# Side-chain changes in a minibinder against a halobacterial (2Fe-2S)-binding protein

A loop leucine, flanked by asparagine and phenylalanine, stands out in this site on a (2Fe-2S)-binding protein from Halobacteria. Two helices of a 91-residue minibinder meet over it.

Target sequence: MGIELPAVRPEAEKGANESEDVPPSKVVYLNYRVLESRGWDINDEDLFEKAAEADLPEHQYGVMEVDRTESLLRSAEDNGLKWPFQCRSSTCAMCAGVLKDGEAEMDMNLFLEDEEVEEMDLRLTCTCSPESDEVHIVFNCIQMPYVYDISQNRG

Starting binder sequence: SEEEIRRLREELIAQERVFRLLMRLLIRKLRRLGELREELRNSEDDSEERERIREKIRRVIREIDWLIYLMRYVIREHRITTIQLIRAINQ

A model of the two together, with the target as the first chain:
């Protein structure tokens, strides 16, 4: 039992295409665990092409529609998926993912460093919303060694 | 009850750990803010670059403000839990 911090809400309505109704984004997701089991690398340029051809279960690889005012994590939960999370307030890395294509921005980011977001394309899925028509995201990146390390030692 | 006392003590410990985490994150954001202010001071003629740095500063300030809000929230919850624990001990 621990303290539950107030959740951060997406600010996509204020920080993106205000005044217009924007259609939902197509989000293609891939579980980092697949990379480990298949010997794939997070930096492979054909990562999502290989995933599409691998006949993966829907909880490992799939497509969902995400309202641009919703977080990726919430949308996954609304689709019956069990993506990892803990704080829901951007103060930990449990929900971390890697953005591979498209645009997705965090409403709030208290845990990740600027370089981790800009150079490694890390995103906290609990506060992250899509900003482009199509987004490719690797979820469950808490299992990625770098992310696991910062989660244990920084926080 | 003794089970209630144990639960409340565990909750206080968790709240204190979260507060220490928030303080560490605040220190990192304050350090980042100082770095950005120095970067802005040292930037020269590129108005696009200067505006980009200002946007990063505004973002970090918003993050600091949210962190302070969260720290106040934890202090409030800690106070409430402490009162509950005292009441449970005195039963």
């Amino acid at each position: 039992m621990g303290i539950e911090l107030p959740a951060v809400r997406p600010e996509a309505e204020k920080g993106a295409n205000e005044s217009e109704d924007v259609p939902p984004s197509k989000v293609v997701y891939l579980n980092y665990r697949v990379l480990e089991s298949r010997g794939w690398d997070i930096n492979d340029e054909d990562l999502f092409e290989k995933a599409a051809e691998a006949d993966l279960p829907e909880h490992q690889y799939g497509v969902m529609e995400v309202d641009r005012t919703e977080s990726l994590l919430r949308s996954a939960e609304d689709n019956g998926l069990k993506w990892p999370f803990q704080c829901r307030s951007s103060t930990c890395a449990m929900c971390a993912g890697v953005l591979k294509d498209g645009e997705a921005e965090m409403d709030m980011n208290l845990f990740l460093e600027d370089e981790e977001v800009e150079e490694m394309d890390l995103r906290l899925t609990c506060t992250c919303s899509p900003e482009s028509d199509e987004v490719h995201i690797v979820f469950n990146c808490i299992q990625m060694p770098y992310v696991y390390d910062i989660s244990q030692n920084r926080g | 009850s003794e089970e209630e006392i144990r639960r409340l003590r565990e909750e206080l410990i968790a709240q204190e750990r979260v507060f220490r985490l928030l303080m560490r994150l605040l220190i990192r954001k304050l350090r980042r803010l100082g770095e950005l202010r120095e970067e802005l001071r040292n930037s020269e003629d590129d108005s696009e670059e200067r505006e980009r740095i200002r946007e990063k500063i505004r973002r970090v300030i918003r993050e600091i403000d949210w962190l302070i809000y969260l720290m106040r929230y934890v202090i409030r919850e800690h106070r409430i839990t402490t009162i509950q624990l005292i009441r449970a001990i005195n039963q």

Besides that leucine, L110, and its loop, the binder covers the target's N-terminal segment (G2 to V8), T91, the acidic E113, D114 and E118, and the C-terminal R154 and G155. All structures, and all judgments of whether a change helps, harms or preserves binding, are computed rather than measured. Each mutant is built on and compared with the template, the best design so far.

## Helix 1 near target T91

Within the binder, L21->M leaves the predicted affinity about the same. Methionine keeps leucine's contact with target G155 and also reaches T91, to no evident benefit. The starting design remains the template.

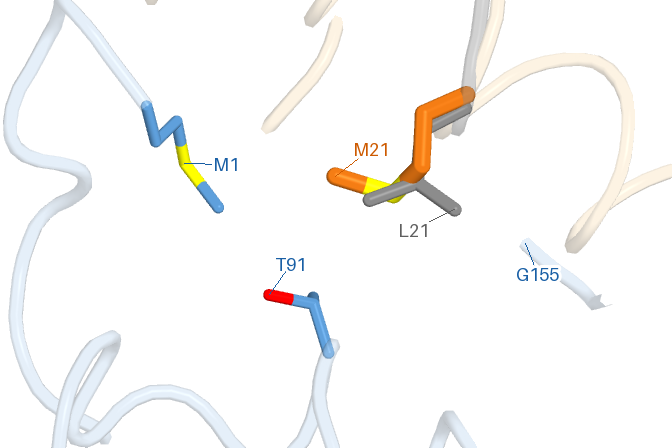
L21->M beside target M1, T91 and G155, with the old side chain gray, the new one orange and target residues blue. Each close-up shows one of several predicted models, with close polar atoms joined by dashes; the discussion ignores those that don't recur across predictions.

One would expect A14->V/L25->K/R32->A to bind far more weakly than the template. Originally, A14 touches target G2, L25 rests against T91 and F111, and R32 forms a salt bridge with D114. The mutant cannot be placed reliably, so a buried lysine charge and a lost salt bridge are only possible causes.

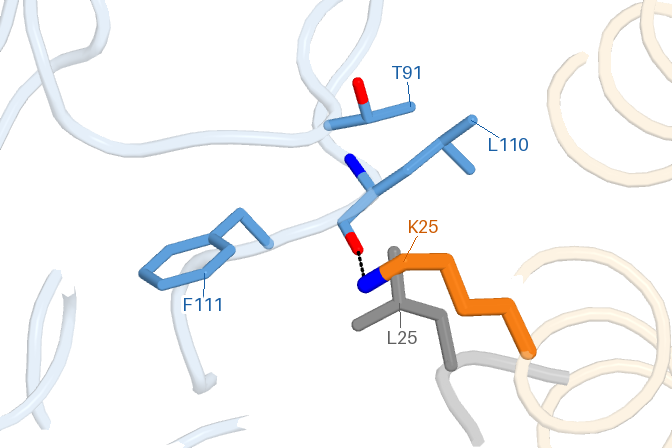
L25->K with target T91, L110 and F111.

## The N-terminal segment and the L110 loop

The predicted verdict on L70->F is detrimental. Phenylalanine keeps leucine's contacts with target L5 and P6 and adds S89, T91, M108 and L110. However, binder V18 loses target L5 and binder E63 loses M108, suggesting that the ring disturbs the surrounding fit.

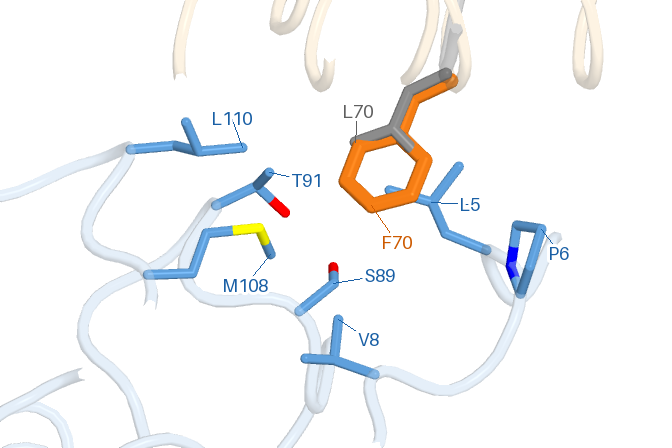
L70->F among target L5, P6, S89, T91, M108 and L110.

The V18->T/Y73->W mutant binds about the same in the model. Threonine retains target I3 and L5 and hydrogen-bonds to the I3 backbone, while tryptophan covers L5 as well as P6. Gains elsewhere, including a hydrogen bond from binder W66 to target S89, may be offset as binder V74 and E77 leave I3. Neither change is kept.

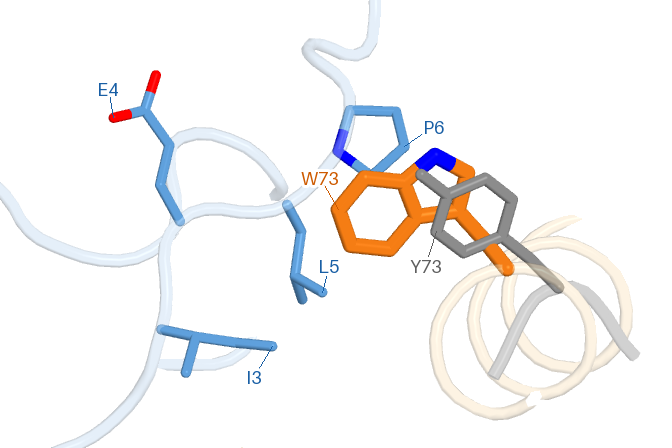
Y73->W beside target I3, E4, L5 and P6.

Introduced into the binder, L22->N/K56->N/E63->S severely compromises the predicted affinity. In the template, L22 grazes target L5 and T91, K56 pairs with E118, and E63 lies against M108 and L110. Short polar replacements plausibly give up both packing and charge pairing, but no dependable model of the complex is available to confirm this.

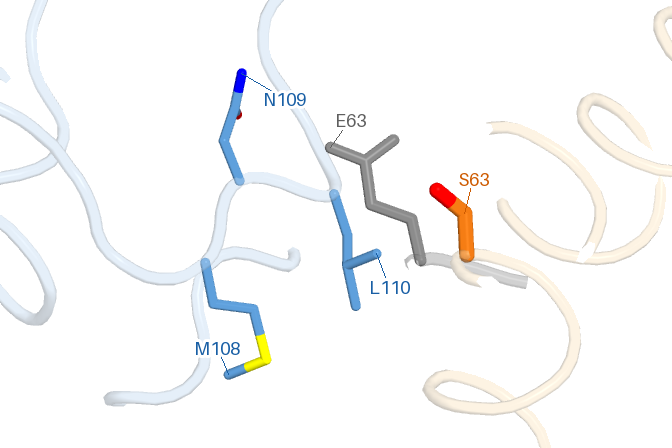
E63->S beside target M108, N109 and L110.

L21->H/Y73->F is computed to be a probable improvement. Where leucine touches only target G155, histidine also meets M1 and F111 and hydrogen-bonds to the T91 backbone, as suits a ring that is both flat and polar. Phenylalanine keeps target P6 and adds L5. Their shares of the gain cannot be separated, and both enter the template.

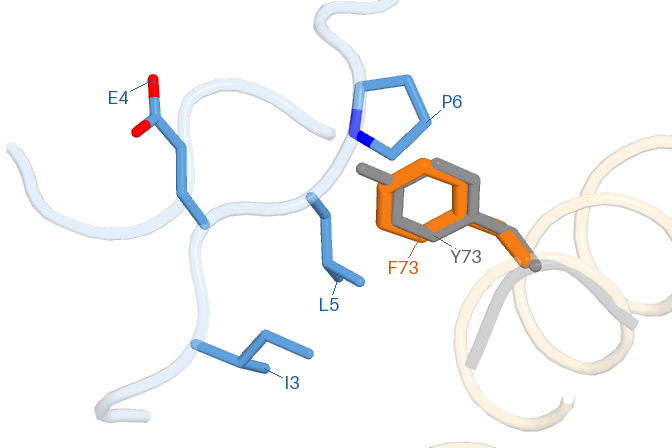
Y73->F beside target I3, E4, L5 and P6.

## Helix 2 and the periphery

The I13->R/Q15->E/W66->F changes increase the binder's predicted affinity. Position 13 has no steady target partner before or after, position 15 stays on target I3, and the smaller ring at 66 retains V8, M108 and L110. These contacts do not explain the gain. All three changes are carried forward.

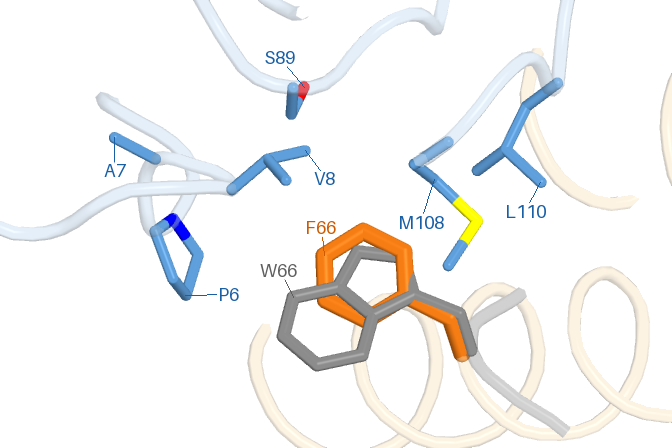
W66->F among target P6, V8, S89, M108 and L110.

One would expect R79->I to bind more tightly than the template. Neither side chain at this helix 2 position makes lasting contact with the target, so the interface offers no explanation. I79 joins the template.

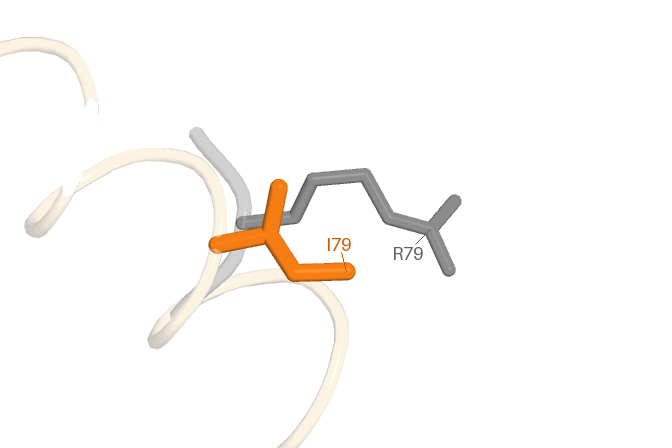
R79->I, with no target residue close enough to be drawn.

For R59->Q/F66->T, the computed verdict is detrimental. Neutral glutamine gives up the salt bridge that R59 makes with target D114 in this template. Threonine still touches target V8, M108 and L110, but probably covers this nonpolar patch less well than a ring. Either change could be responsible.

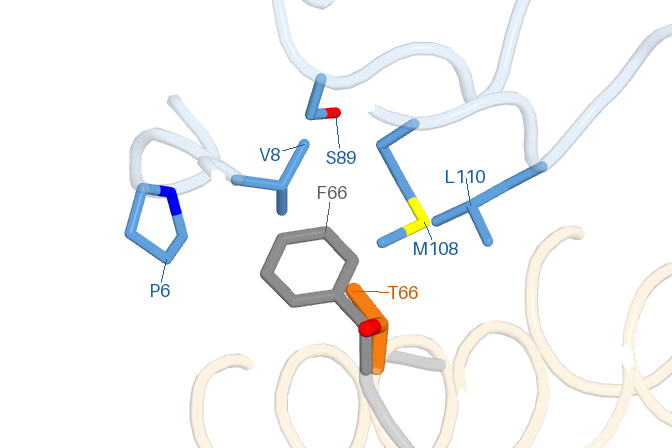
F66->T among target P6, V8, S89, M108 and L110.

## Around the target's two termini

The L25->F mutant is predicted to bind far worse. Leucine sits against target T91 and L110, whereas phenylalanine keeps T91 but trades L110 for F111 and G155. Binder H21 loses F111 and binder L22 loses T91. The ring apparently crowds its neighbours, so hydrophobicity alone seems insufficient here.

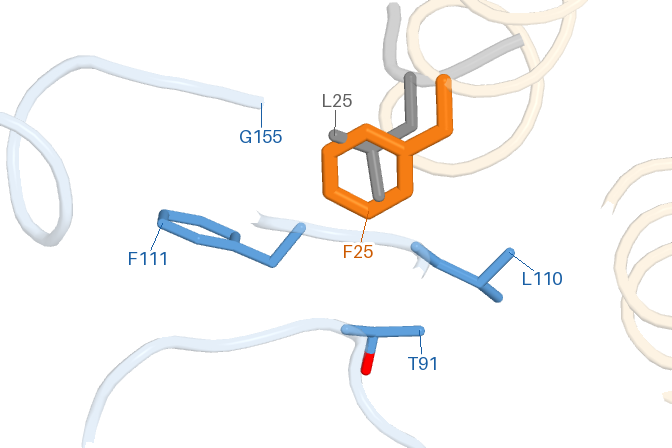
L25->F among target T91, L110, F111 and G155.

Introduced together, V74->Y/E77->I compromise the modelled affinity. Valine only brushes target I3 and L5, while tyrosine lies against both and hydrogen-bonds to the I3 backbone. Position 77 stays on I3. Binder V18 loses both I3 and L5, so the new contacts may simply displace better ones.

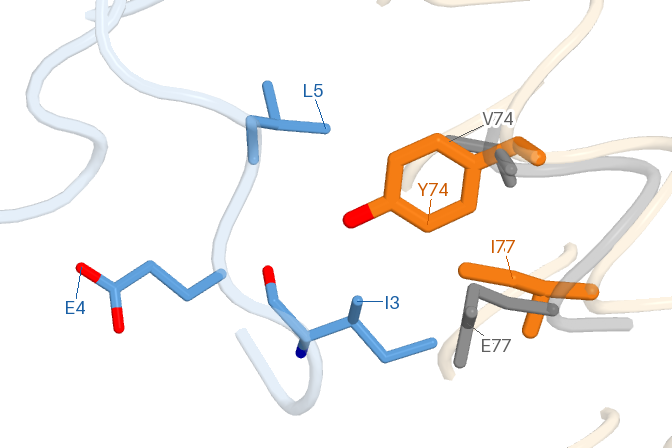
V74->Y/E77->I beside target I3, E4 and L5.

R24->S/R28->D/V74->K is, by prediction, probably a far worse binder. Serine still touches target G155 but lacks arginine's hydrogen bond to its backbone. Aspartate loses the salt bridge to target E113 and finds no steady partner, even with R154 nearby. Lysine merely skims target E4 and L5, and binder K29 loses its hydrogen bond to N109. The loss of these polar links is a likely cause.

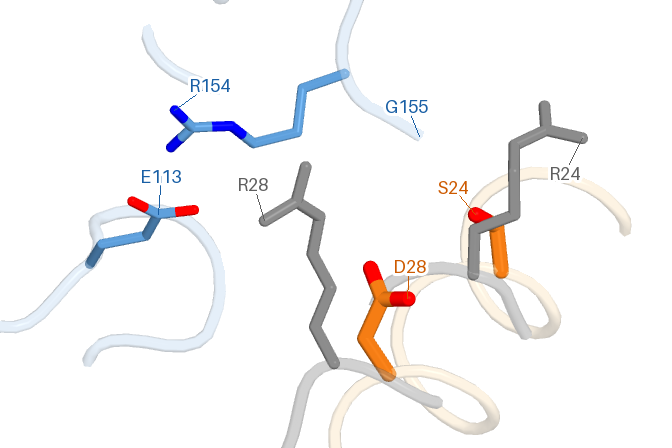
R24->S/R28->D with target E113, R154 and G155.

## The surface around target P6

Within the binder, L70->M decreases the predicted affinity. Leucine rests on target P6, while methionine shifts to L5 and T91, and binder F73 loses L5. Like phenylalanine earlier, it reaches T91 as another binder residue loses L5, which suggests that leucine's shorter reach fits better.

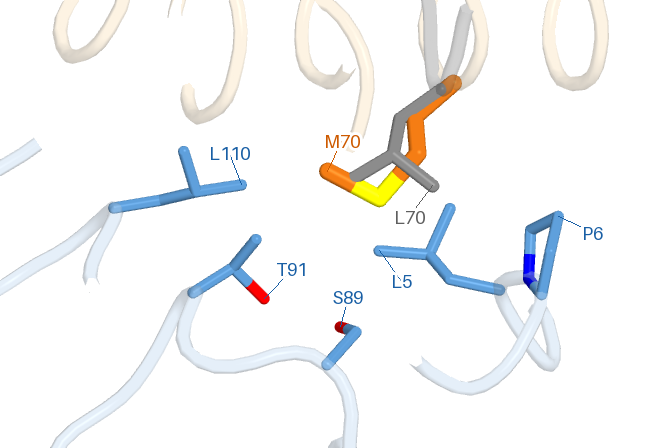
L70->M among target L5, P6, S89, T91 and L110.

One would expect R32->W/F73->P to bind far more weakly. Tryptophan cannot replace the salt bridge to target D114 and hardly meets it. Proline retains only a glancing contact with target P6, where phenylalanine covers I3, L5 and P6. Lacking a backbone NH, it may also distort helix 2.

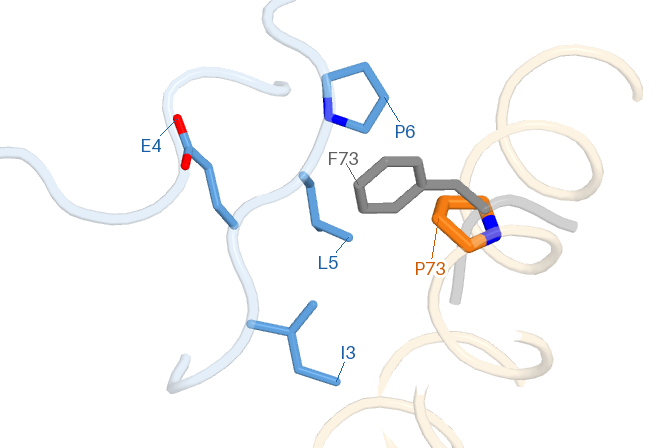
F73->P beside target I3, E4, L5 and P6.

The predicted effect of Y69->M is inconsequential. Tyrosine touches target P6 and methionine has no steady partner, so this contact appears dispensable. The template keeps Y69.

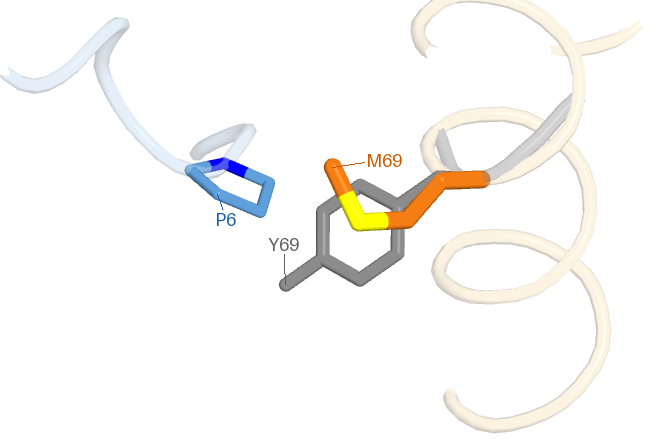
Y69->M near target P6.

## The polar contacts of helix 1

The R24->M/K29->V mutant binds far worse in the model. R24 and K29 hydrogen-bond to the target backbone at G155 and N109, respectively, and K29 also lies against L110. Neither new side chain can donate such a bond: methionine just grazes G155, and valine has no lasting contact.

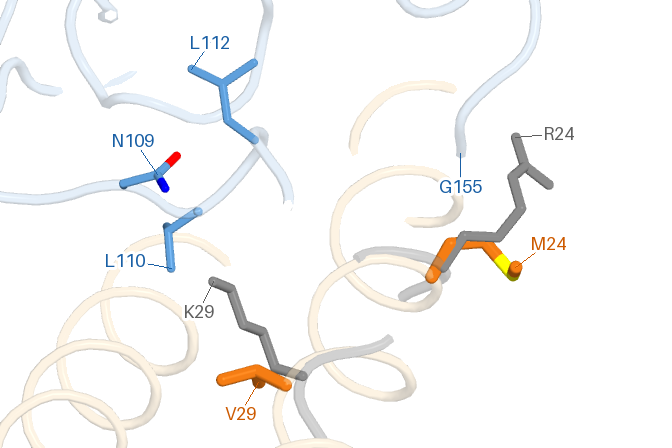
R24->M/K29->V with target N109, L110, L112 and G155.

Introduced into the binder, H21->N/V74->F/E77->W gives a severely compromised predicted affinity. Asparagine keeps target G155 but loses M1, F111 and the hydrogen bond to T91. Both new rings settle on target I3, while binder E15 loses I3 and binder V18 loses I3 and L5. Histidine's removal and competition for I3 may both contribute.

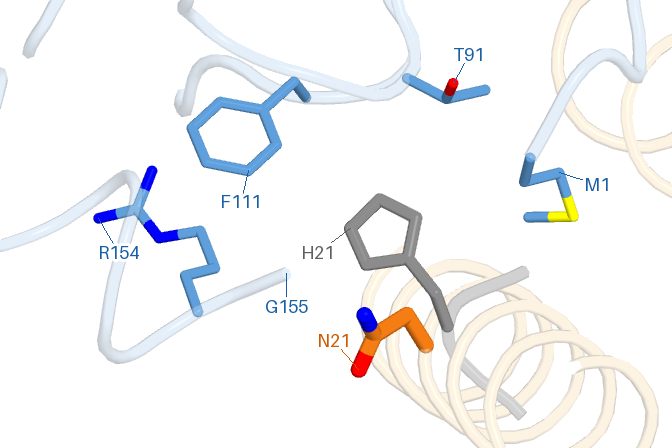
H21->N among target M1, T91, F111, R154 and G155.

R28->K/R32->V is computed to be probably a far worse binder. Lysine preserves the salt bridge to target E113 but no longer packs against R154, whose like charge remains close. Valine abandons target D114. Binder R24 and K29 also lose their hydrogen bonds to the target backbone, suggesting that this whole edge loosens.

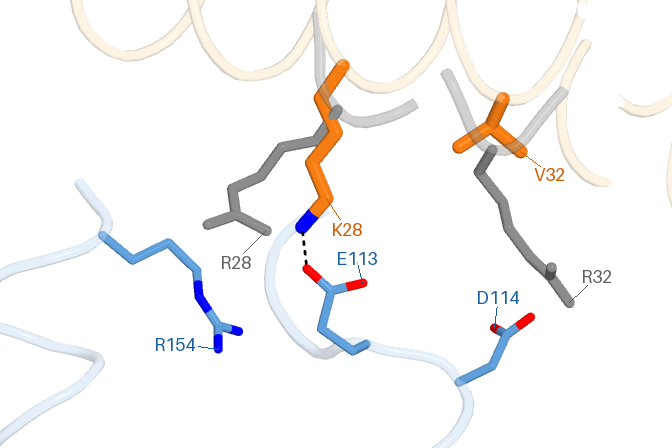
R28->K/R32->V with target E113, D114 and R154.

## The whole interface

The best design carries I13->R/Q15->E/L21->H/W66->F/Y73->F/R79->I. It is predicted to bind far better than the starting design, and its interface is modelled with confidence.

Final binder sequence: SEEEIRRLREELRAEERVFRHLMRLLIRKLRRLGELREELRNSEDDSEERERIREKIRRVIREIDFLIYLMRFVIREHIITTIQLIRAINQ

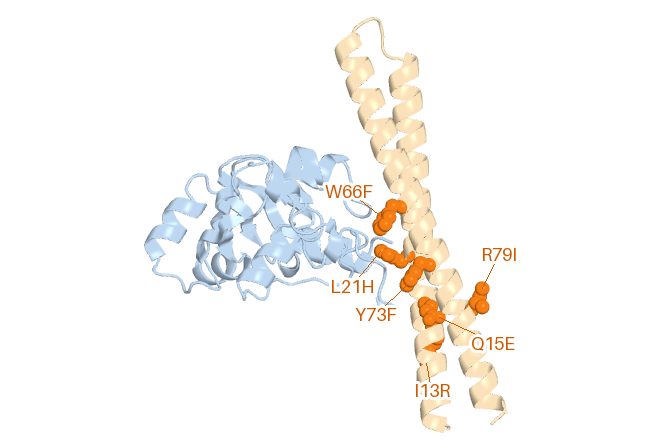
The final complex, with the target pale blue, the binder pale orange and side chains that differ from the start as orange spheres.

On binder helix 1, the predictions favor compact nonpolar packing beside long, positively charged side chains. V18 covers target M1, I3 and L5, L22 meets T91, and L25 spans T91 and L110. Histidine at 21 combines packing with a hydrogen bond to the T91 backbone. Binder R24 and K29 bond to the target backbone at G155 and N109, while R28 and R32 pair with E113 and D114. Evidence for most of these positions comes from combined changes.

On helix 2, the predictions favor phenylalanine at 66 over target V8, M108 and L110, leucine at 70 on P6, phenylalanine at 73 along I3, L5 and P6, and arginine at 59 near D114. Position 69 tolerates methionine, and isoleucine is preferred to arginine at 79 for reasons the contacts do not reveal.

The predictions argue against phenylalanine at 25, longer side chains at 70, proline at 73, and stripping helix 1 of the positive charges that face the target. They also disfavor the bulky pairs at 74 and 77, which appear to push binder V18 off the target's N-terminal segment.